# Mutating a nanobody against a bacterial TusA family protein

The target was a bacterial sulfurtransferase of the TusA family: MATAKPDWSCTHEFDGGEKECGELLLDLRLYFDPLEAGARVCVIANDPGAWIDLPAWCRVTGHRLLDKVHPFYLIEKKSI

The starting binder was a nanobody (VHH): EVKLVESGGGLVQPGGSLRLSCAASGSIHRLELMGWYRQTPGKQRDLVADITIDGNTDYGDSVKGRFTISRDNTKNTVYLQMNSLKPEDTAVYYCYGFSSYDRMYWGQGTQVTVSS

Folding the sequences together gives this model.
Amino acid sequence: MATAKPDWSCTHEFDGGEKECGELLLDLRLYFDPLEAGARVCVIANDPGAWIDLPAWCRVTGHRLLDKVHPFYLIEKKSI
Amino acid sequence: EVKLVESGGGLVQPGGSLRLSCAASGSIHRLELMGWYRQTPGKQRDLVADITIDGNTDYGDSVKGRFTISRDNTKNTVYLQMNSLKPEDTAVYYCYGFSSYDRMYWGQGTQVTVSS
Repeated sequence: MATAKPDWSCTHEFDGGEKECGELLLDLRLYFDPLEAGARVCVIANDPGAWIDLPAWCRVTGHRLLDKVHPFYLIEKKSI
Repeated sequence: EVKLVESGGGLVQPGGSLRLSCAASGSIHRLELMGWYRQTPGKQRDLVADITIDGNTDYGDSVKGRFTISRDNTKNTVYLQMNSLKPEDTAVYYCYGFSSYDRMYWGQGTQVTVSS
């Protein structure tokens, strides 16, 4: 059963594909670095581990996890 | 290599209390986030609580007001005080840590059973 993409207001989209969380978080960090504060990224992460790893990553980086419906995660780039 | 050692689980009556502890040892990597998830058979692990190295806490909706998380950064140890326990709190509780290198670490899990 495929989950339909939520109707979120996203400024960007990041397709993590089938990457495992180790590679996914590396790529996400590089992707988020140049983004402006408040950018809303719809992240696609198919690794089942993303359910836990992405919230933890947001807590550590300061980005805000606004909503999640696996494999979709709405993440807002932190303010200063 | 980081190792997480959990303790404090067990059997308790409804309304009772338990205190879980989880100590990180091994690598000197700083664990930016420590906490617990819990799992019942056939379900995903759900957040119970976590706490950042700066003391910022987060709680699952079903445990707010009853559980309190704290940490001792000098011992790399996190504590979960569980009060007013209910049968629906019965689960395996997994300690976890998340490092500044975006690495997740898990303990073996400890059973908490709340029953008459």

Residues are numbered sequentially along each chain, not by an antibody scheme. The site lay on the target's helices, with L25, L26 and R29 on one stretch and W51, I52, D53, A56, W57, R59, V60 and T61 on another. It mixed greasy side chains with a few charged ones.

At the start, the binder's CDR3 lay across both stretches, while CDR1 touched target A56, R59 and V60. In CDR2, binder D50 made a salt bridge to target R59, and N56 made a backbone hydrogen bond with it. Framework residues Y37, R45 and W106 gathered around target I52, and Q44 met target W51.

Every structure and binding outcome here was computed, and none was measured. Each step mutated the best design up to that point, called the parent sequence.

Step 1. F98→W and D102→F were made together in CDR3. F98 had rested against target L25, A56, W57 and V60, while D102 had touched L25 and W57 and formed a salt bridge with R29. Predicted binding trailed that of the parent sequence, and the pair was dropped. W98 reached the same residues as before, but F102 found no lasting contact. The salt bridge had gone without a replacement, though the blame could not be assigned from this variant alone.

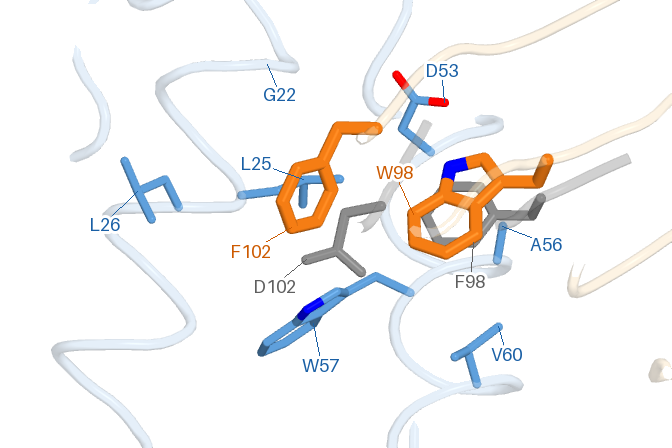
F98→W and D102→F near target L25, A56, W57 and V60, with old side chains in gray, new ones in orange and target residues in blue. Here and below, any dashes link polar atoms that lie close in one sampled model; the text counts only contacts that most of the models share.

Step 2. N56→Y in CDR2 was paired with D102→T. N56 had made the backbone hydrogen bond with target R59, and D102 had sat by L25, W57 and R29. Predicted affinity was lower, so the parent sequence stayed. Y56 kept the hydrogen bond, but T102 made no consistent contact. Giving up the salt bridge for a short, neutral side chain may have been the cost, though neither mutation was tested alone.

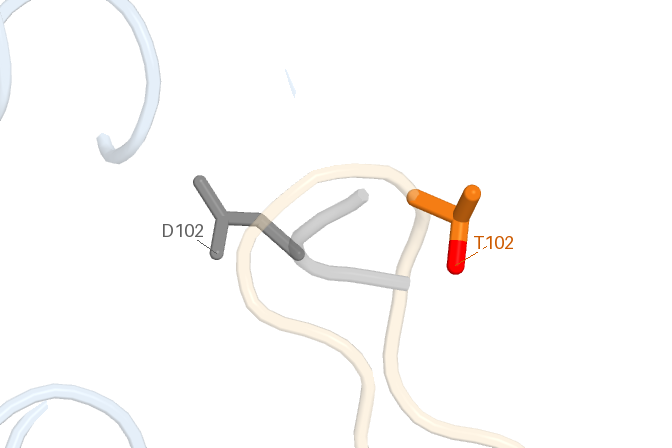
D102→T, with the old binder laid onto the new pose and no target residue near enough to draw.

Step 3. D102→F was tried by itself, again replacing the aspartate that touched target L25 and W57 and paired with R29. Next to the parent sequence, this variant was predicted to bind better, and it was carried forward. F102 nestled against target L25, L26, R29 and W57. Binder Y96 also gained contact with target I52 and A56 and a hydrogen bond to D53, while M104 left I52. Covering this greasy patch with a ring was probably worth more than the salt bridge. That pointed to F98→W as the trouble in step 1.

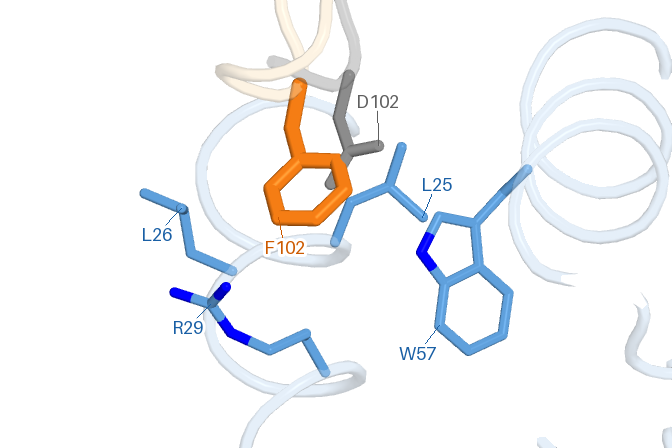
D102→F beside target L25, L26, R29 and W57.

Step 4. L33→D in CDR1 came with M104→Y in CDR3. L33 had touched target A56 and R59, and M104 now lay against C21, L25 and D53. The pair seemed to hurt predicted binding badly and was discarded. No reliable bound arrangement emerged, so there were no new contacts to read. A charge in place of a partly buried leucine could have been responsible, as could a stiff ring in place of a flexible methionine.

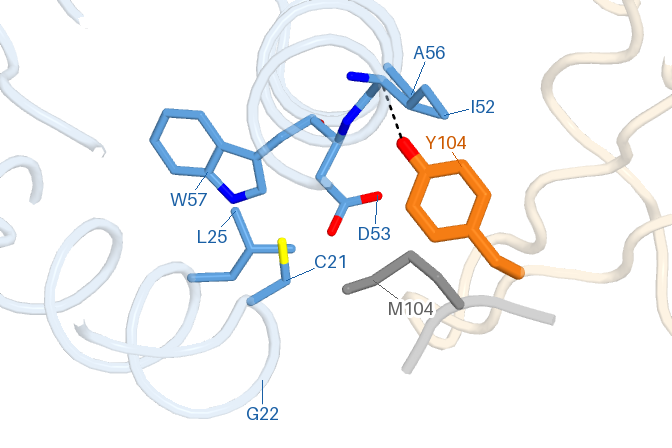
M104→Y near target C21, L25, I52 and D53.

Step 5. M104→W put the largest side chain where methionine had touched target C21, L25 and D53. The model made this a far looser binder, and it was not kept. W104 lay against target I52 and A56 and hydrogen-bonded to D53, while binder Y96 lost those very interactions. The tryptophan appeared to crowd out its neighbor, suggesting little room for bulk at 104.

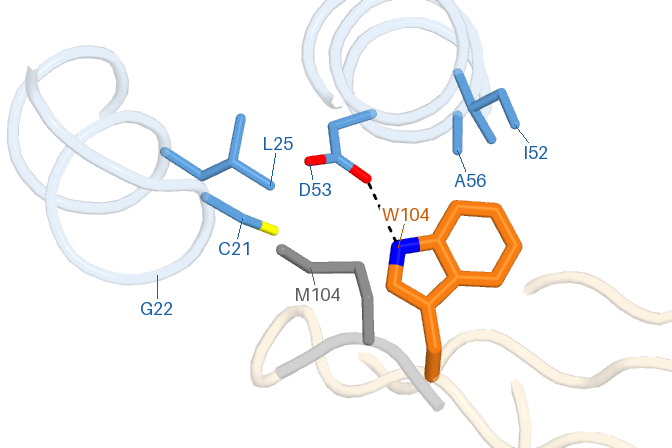
M104→W near target C21, L25, I52, D53 and A56.

Step 6. I51→V shortened a CDR2 residue that only grazed target R59. Predicted binding resembled that of the parent sequence, which was retained. V51 grazed R59 just as lightly, so the missing methyl group had probably done little at the interface.

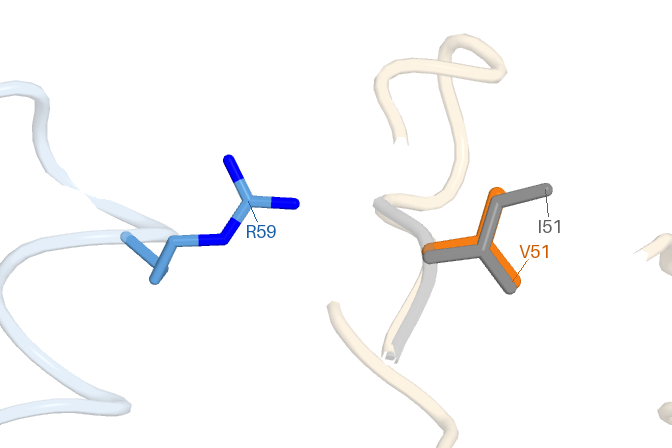
I51→V with target R59.

Step 7. E32→M removed a charge from CDR1, where the glutamate had leaned on target V60. Computed affinity was similar, and the mutation was left behind. M32 still touched V60. Binder F102 picked up target T61, while Y96 lost its contacts. Either side chain could offer carbon atoms to a valine, which may be why the charge mattered little.

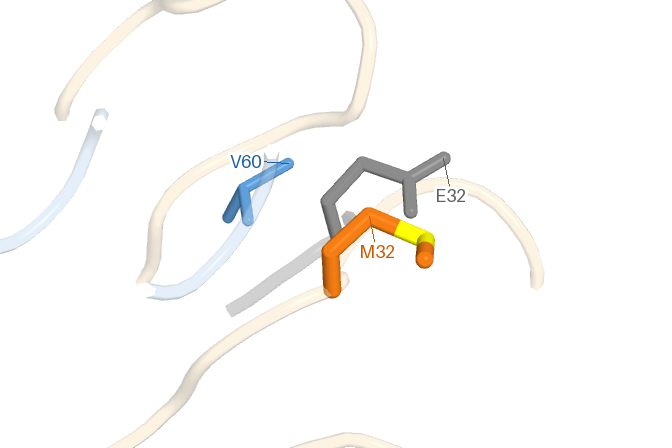
E32→M beside target V60.

Step 8. F98→Y added a hydroxyl to the ring that sat among target L25, A56, W57 and V60. The variant was expected to bind worse than the parent sequence and was set aside. Y98 no longer reached L25, and binder Y96 came away from the target. Together with the tryptophan in step 1, this suggested that the greasy spot disliked a side chain larger or more polar than phenylalanine.

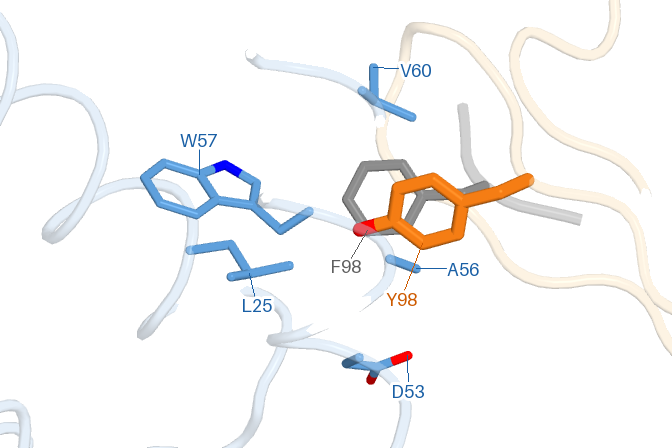
F98→Y among target L25, D53, A56, W57 and V60.

Step 9. T52→W enlarged a CDR2 residue that had only brushed target R59. The change appeared very damaging to predicted binding and was rejected. The complex could not be modelled with confidence, so contacts offered no explanation. One possibility was that the large ring disturbed the nearby binder residues holding R59.

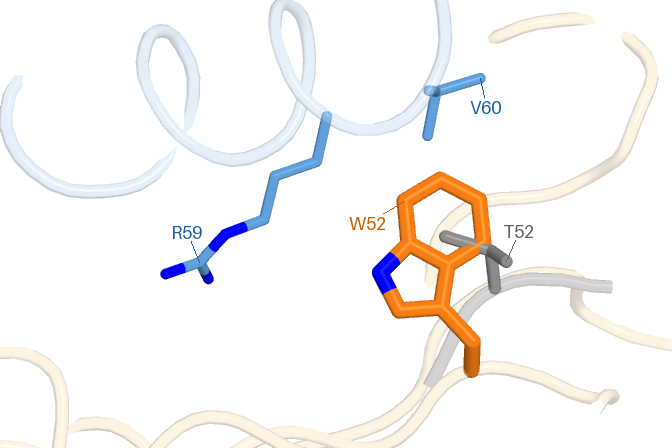
T52→W near target R59 and V60.

Step 10. L33→V trimmed the CDR1 leucine that touched target A56 and R59. The result was predicted to be neither a tighter nor a looser binder, so the parent sequence stood. V33 kept R59 but lost A56, and binder F102 gained target V60 and T61. Y96 again lost its contacts, which, as in step 7, showed that they could lapse without a net predicted penalty. A smaller hydrophobic residue seemed adequate at 33.

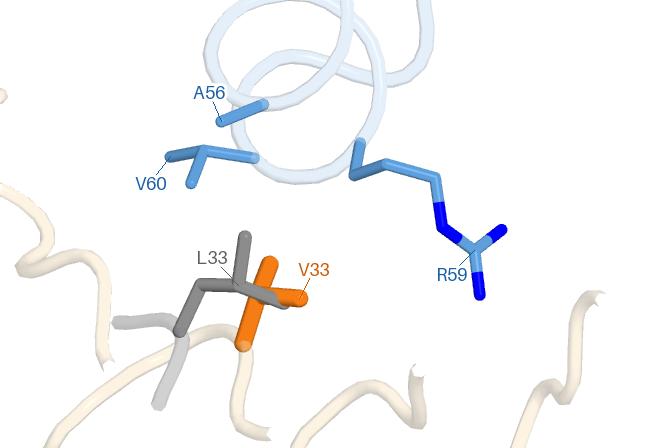
L33→V near target A56, R59 and V60.

Step 11. Y101→G removed a CDR3 side chain that had no stable contact with the target. Predicted binding surpassed that of the parent sequence, and the glycine was kept. G101 made no stable contact either, so the interface did not explain the gain. Glycine allows backbone angles that other residues resist, and it may have eased the loop next to F102.

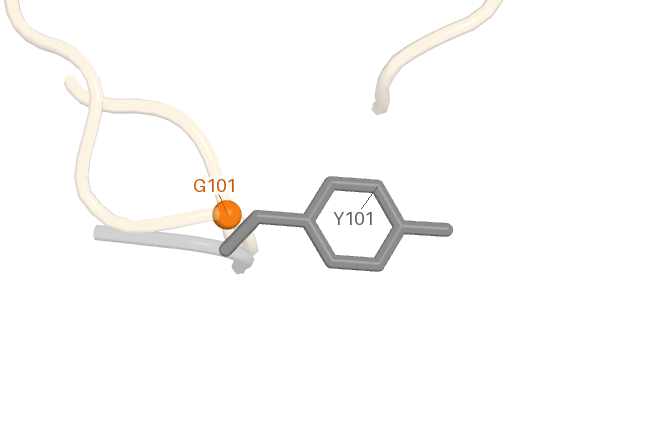
Y101→G, with no target residue close enough to be shown.

Step 12. Y96→H and F102→Y changed two CDR3 rings. Y96 had touched target I52 and A56 and hydrogen-bonded to D53, while F102 lay against L25, L26 and R29. Modelled affinity was far lower, and both mutations were dropped. H96 only skimmed its predecessor's partners, and Y102 touched L25, R29 and W57 but not L26. Binder Q44 also lost a hydrogen bond to target W51. Histidine may have been too short to do the tyrosine's job, but either mutation could have contributed.

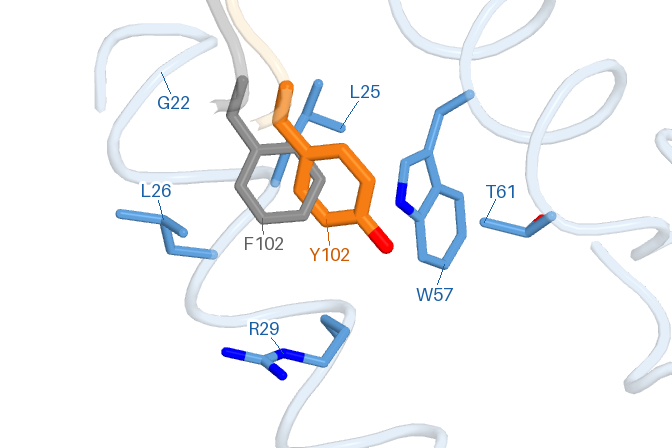
F102→Y, from the double mutant, near target L25, L26, R29 and W57.

Step 13. F102→Y was then made alone, on the ring facing target L25, L26 and R29. The variant was predicted to bind worse than the parent sequence and was not adopted. Y102 kept those neighbors and added W57, but binder Y96 lost its contacts as M104 reached target I52. The hydroxyl may have suited the greasy patch poorly and shifted the loop. The loss was smaller than in step 12, implying that Y96→H had added harm there.

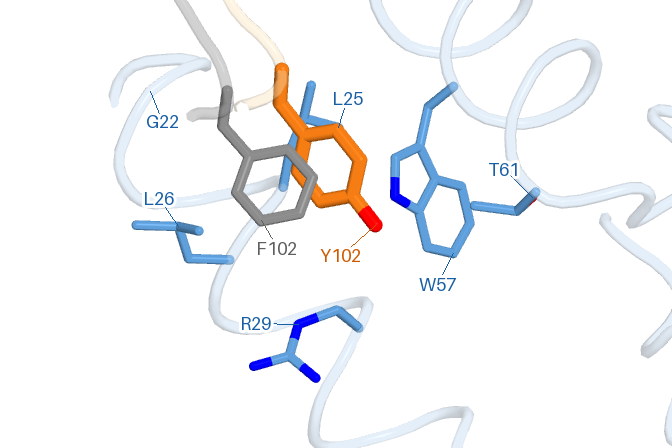
F102→Y alone, near target L25, L26, R29, W57 and T61.

Step 14. M104→S put a small polar residue where methionine had touched target C21, L25 and D53. It seemed to help predicted binding and joined the parent sequence. S104 gave up the methionine's packing and hydrogen-bonded to D53, while binder F102 gained target T61. Tryptophan had also bonded to D53 in step 5, so serine's advantage was probably that it did so while leaving room for Y96.

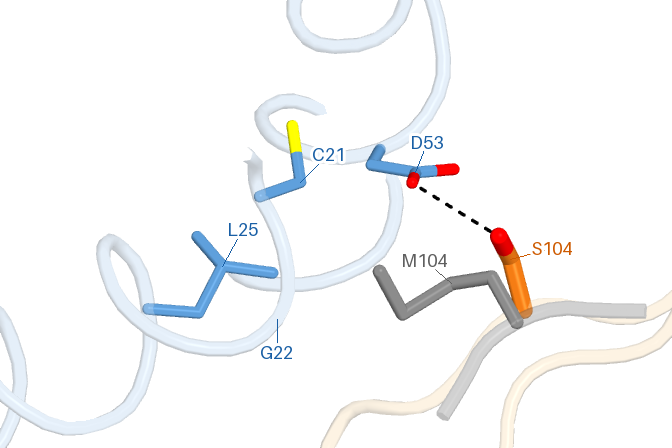
M104→S near target C21, G22, L25 and D53.

Step 15. F98→L was combined with S104→M. F98 had contacted target L25, A56, W57 and V60, and S104 had hydrogen-bonded to D53. The prediction was a much looser binder, and the parent sequence was unchanged. L98 reached only A56 and V60, M104 touched D53 without the hydrogen bond, and Y96 lost its hold. Undoing step 14 presumably explained part of the drop, and leucine's shorter reach may have added to it.

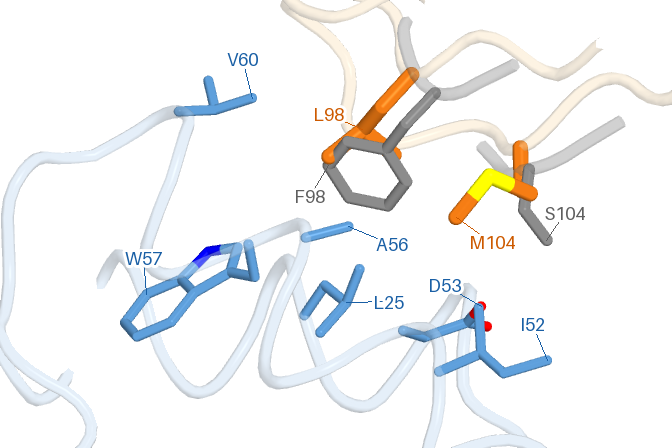
F98→L and S104→M near target L25, D53, A56, W57 and V60.

Step 16. T57→Q in CDR2 accompanied F98→M. T57 had been in only faint contact with target R59, while F98 sat against L25, A56, W57 and V60. Predicted binding exceeded that of the parent sequence, and both mutations were carried forward. Q57 stayed just as peripheral. M98 kept A56, W57 and V60 and traded L25 for D53, and binder F102 gained target V60. A long, flexible side chain may have fitted more easily beside F102, but the credit could not be divided between the mutations.

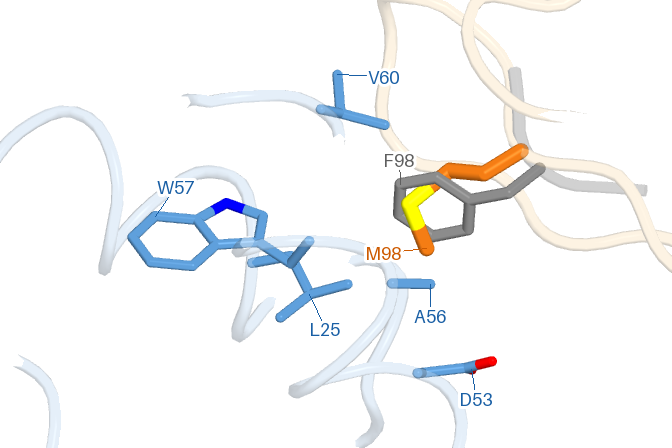
F98→M among target L25, D53, A56, W57 and V60.

Step 17. Y96→V and F102→W were made together. Y96 had touched target I52 and A56 and hydrogen-bonded to D53, while F102 spanned L25, L26, R29, W57, V60 and T61. Predicted affinity was far lower, and the pair was discarded. V96 made no lasting contact, W102 lost L26 and R29, and binder M98 slipped off target W57. Valine was probably too short and tryptophan may have been too broad, though their effects were not separated.

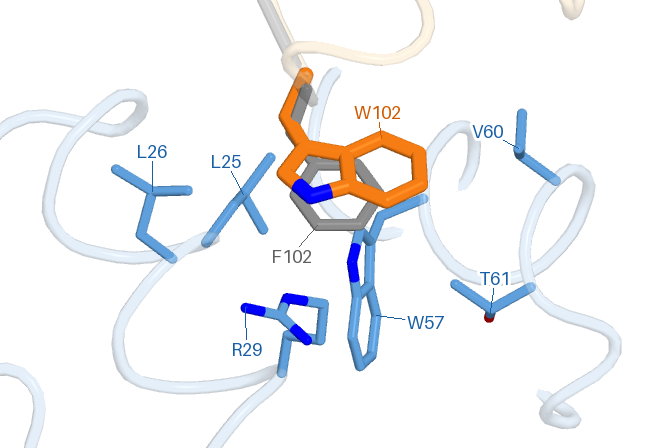
F102→W near target L25, L26, R29, W57, V60 and T61.

The best design came from step 16. It carried T57→Q, F98→M, Y101→G, D102→F and M104→S, had a confidently modelled interface, and was predicted to bind far better than the starting nanobody.

Its sequence was: EVKLVESGGGLVQPGGSLRLSCAASGSIHRLELMGWYRQTPGKQRDLVADITIDGNQDYGDSVKGRFTISRDNTKNTVYLQMNSLKPEDTAVYYCYGMSSGFRSYWGQGTQVTVSS

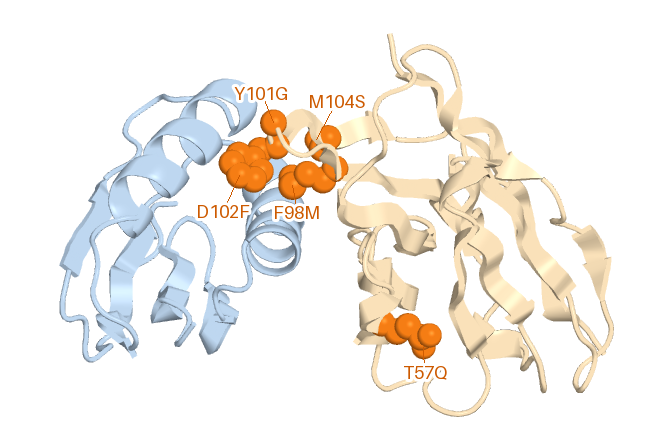
The final complex, with the target in pale blue, the binder in pale orange and the side chains that differ from the start as orange spheres.

For this target, the predictions favored a CDR3 that covered the greasy surface without crowding itself. Binder position 102 did best with phenylalanine, spread over target L25, L26, R29, W57, V60 and T61. Position 98 suited a nonpolar side chain long enough to reach target A56, W57 and V60, either phenylalanine or, alongside Q57, methionine. Target D53 was best met by a small serine at 104 and a tyrosine at 96, whose ring also touched I52 and A56. Glycine was preferred over tyrosine at 101, for reasons the contacts did not reveal.

Around that core, binder D50 and N56 held target R59, while Y37, R45 and W106 enclosed target I52 and Q44 bonded to target W51. Of these, only N56 was ever mutated, so their roles rested on the modelled structures. Binder positions 32, 33 and 51 tolerated methionine, valine and valine, respectively, with no predicted gain.

The predictions argued against tyrosine at binder positions 98 or 102 and against tryptophan at 52, 98 or 104. Replacing Y96 with a smaller residue and putting a charge at 33 also looked risky, although both were seen only in double mutants.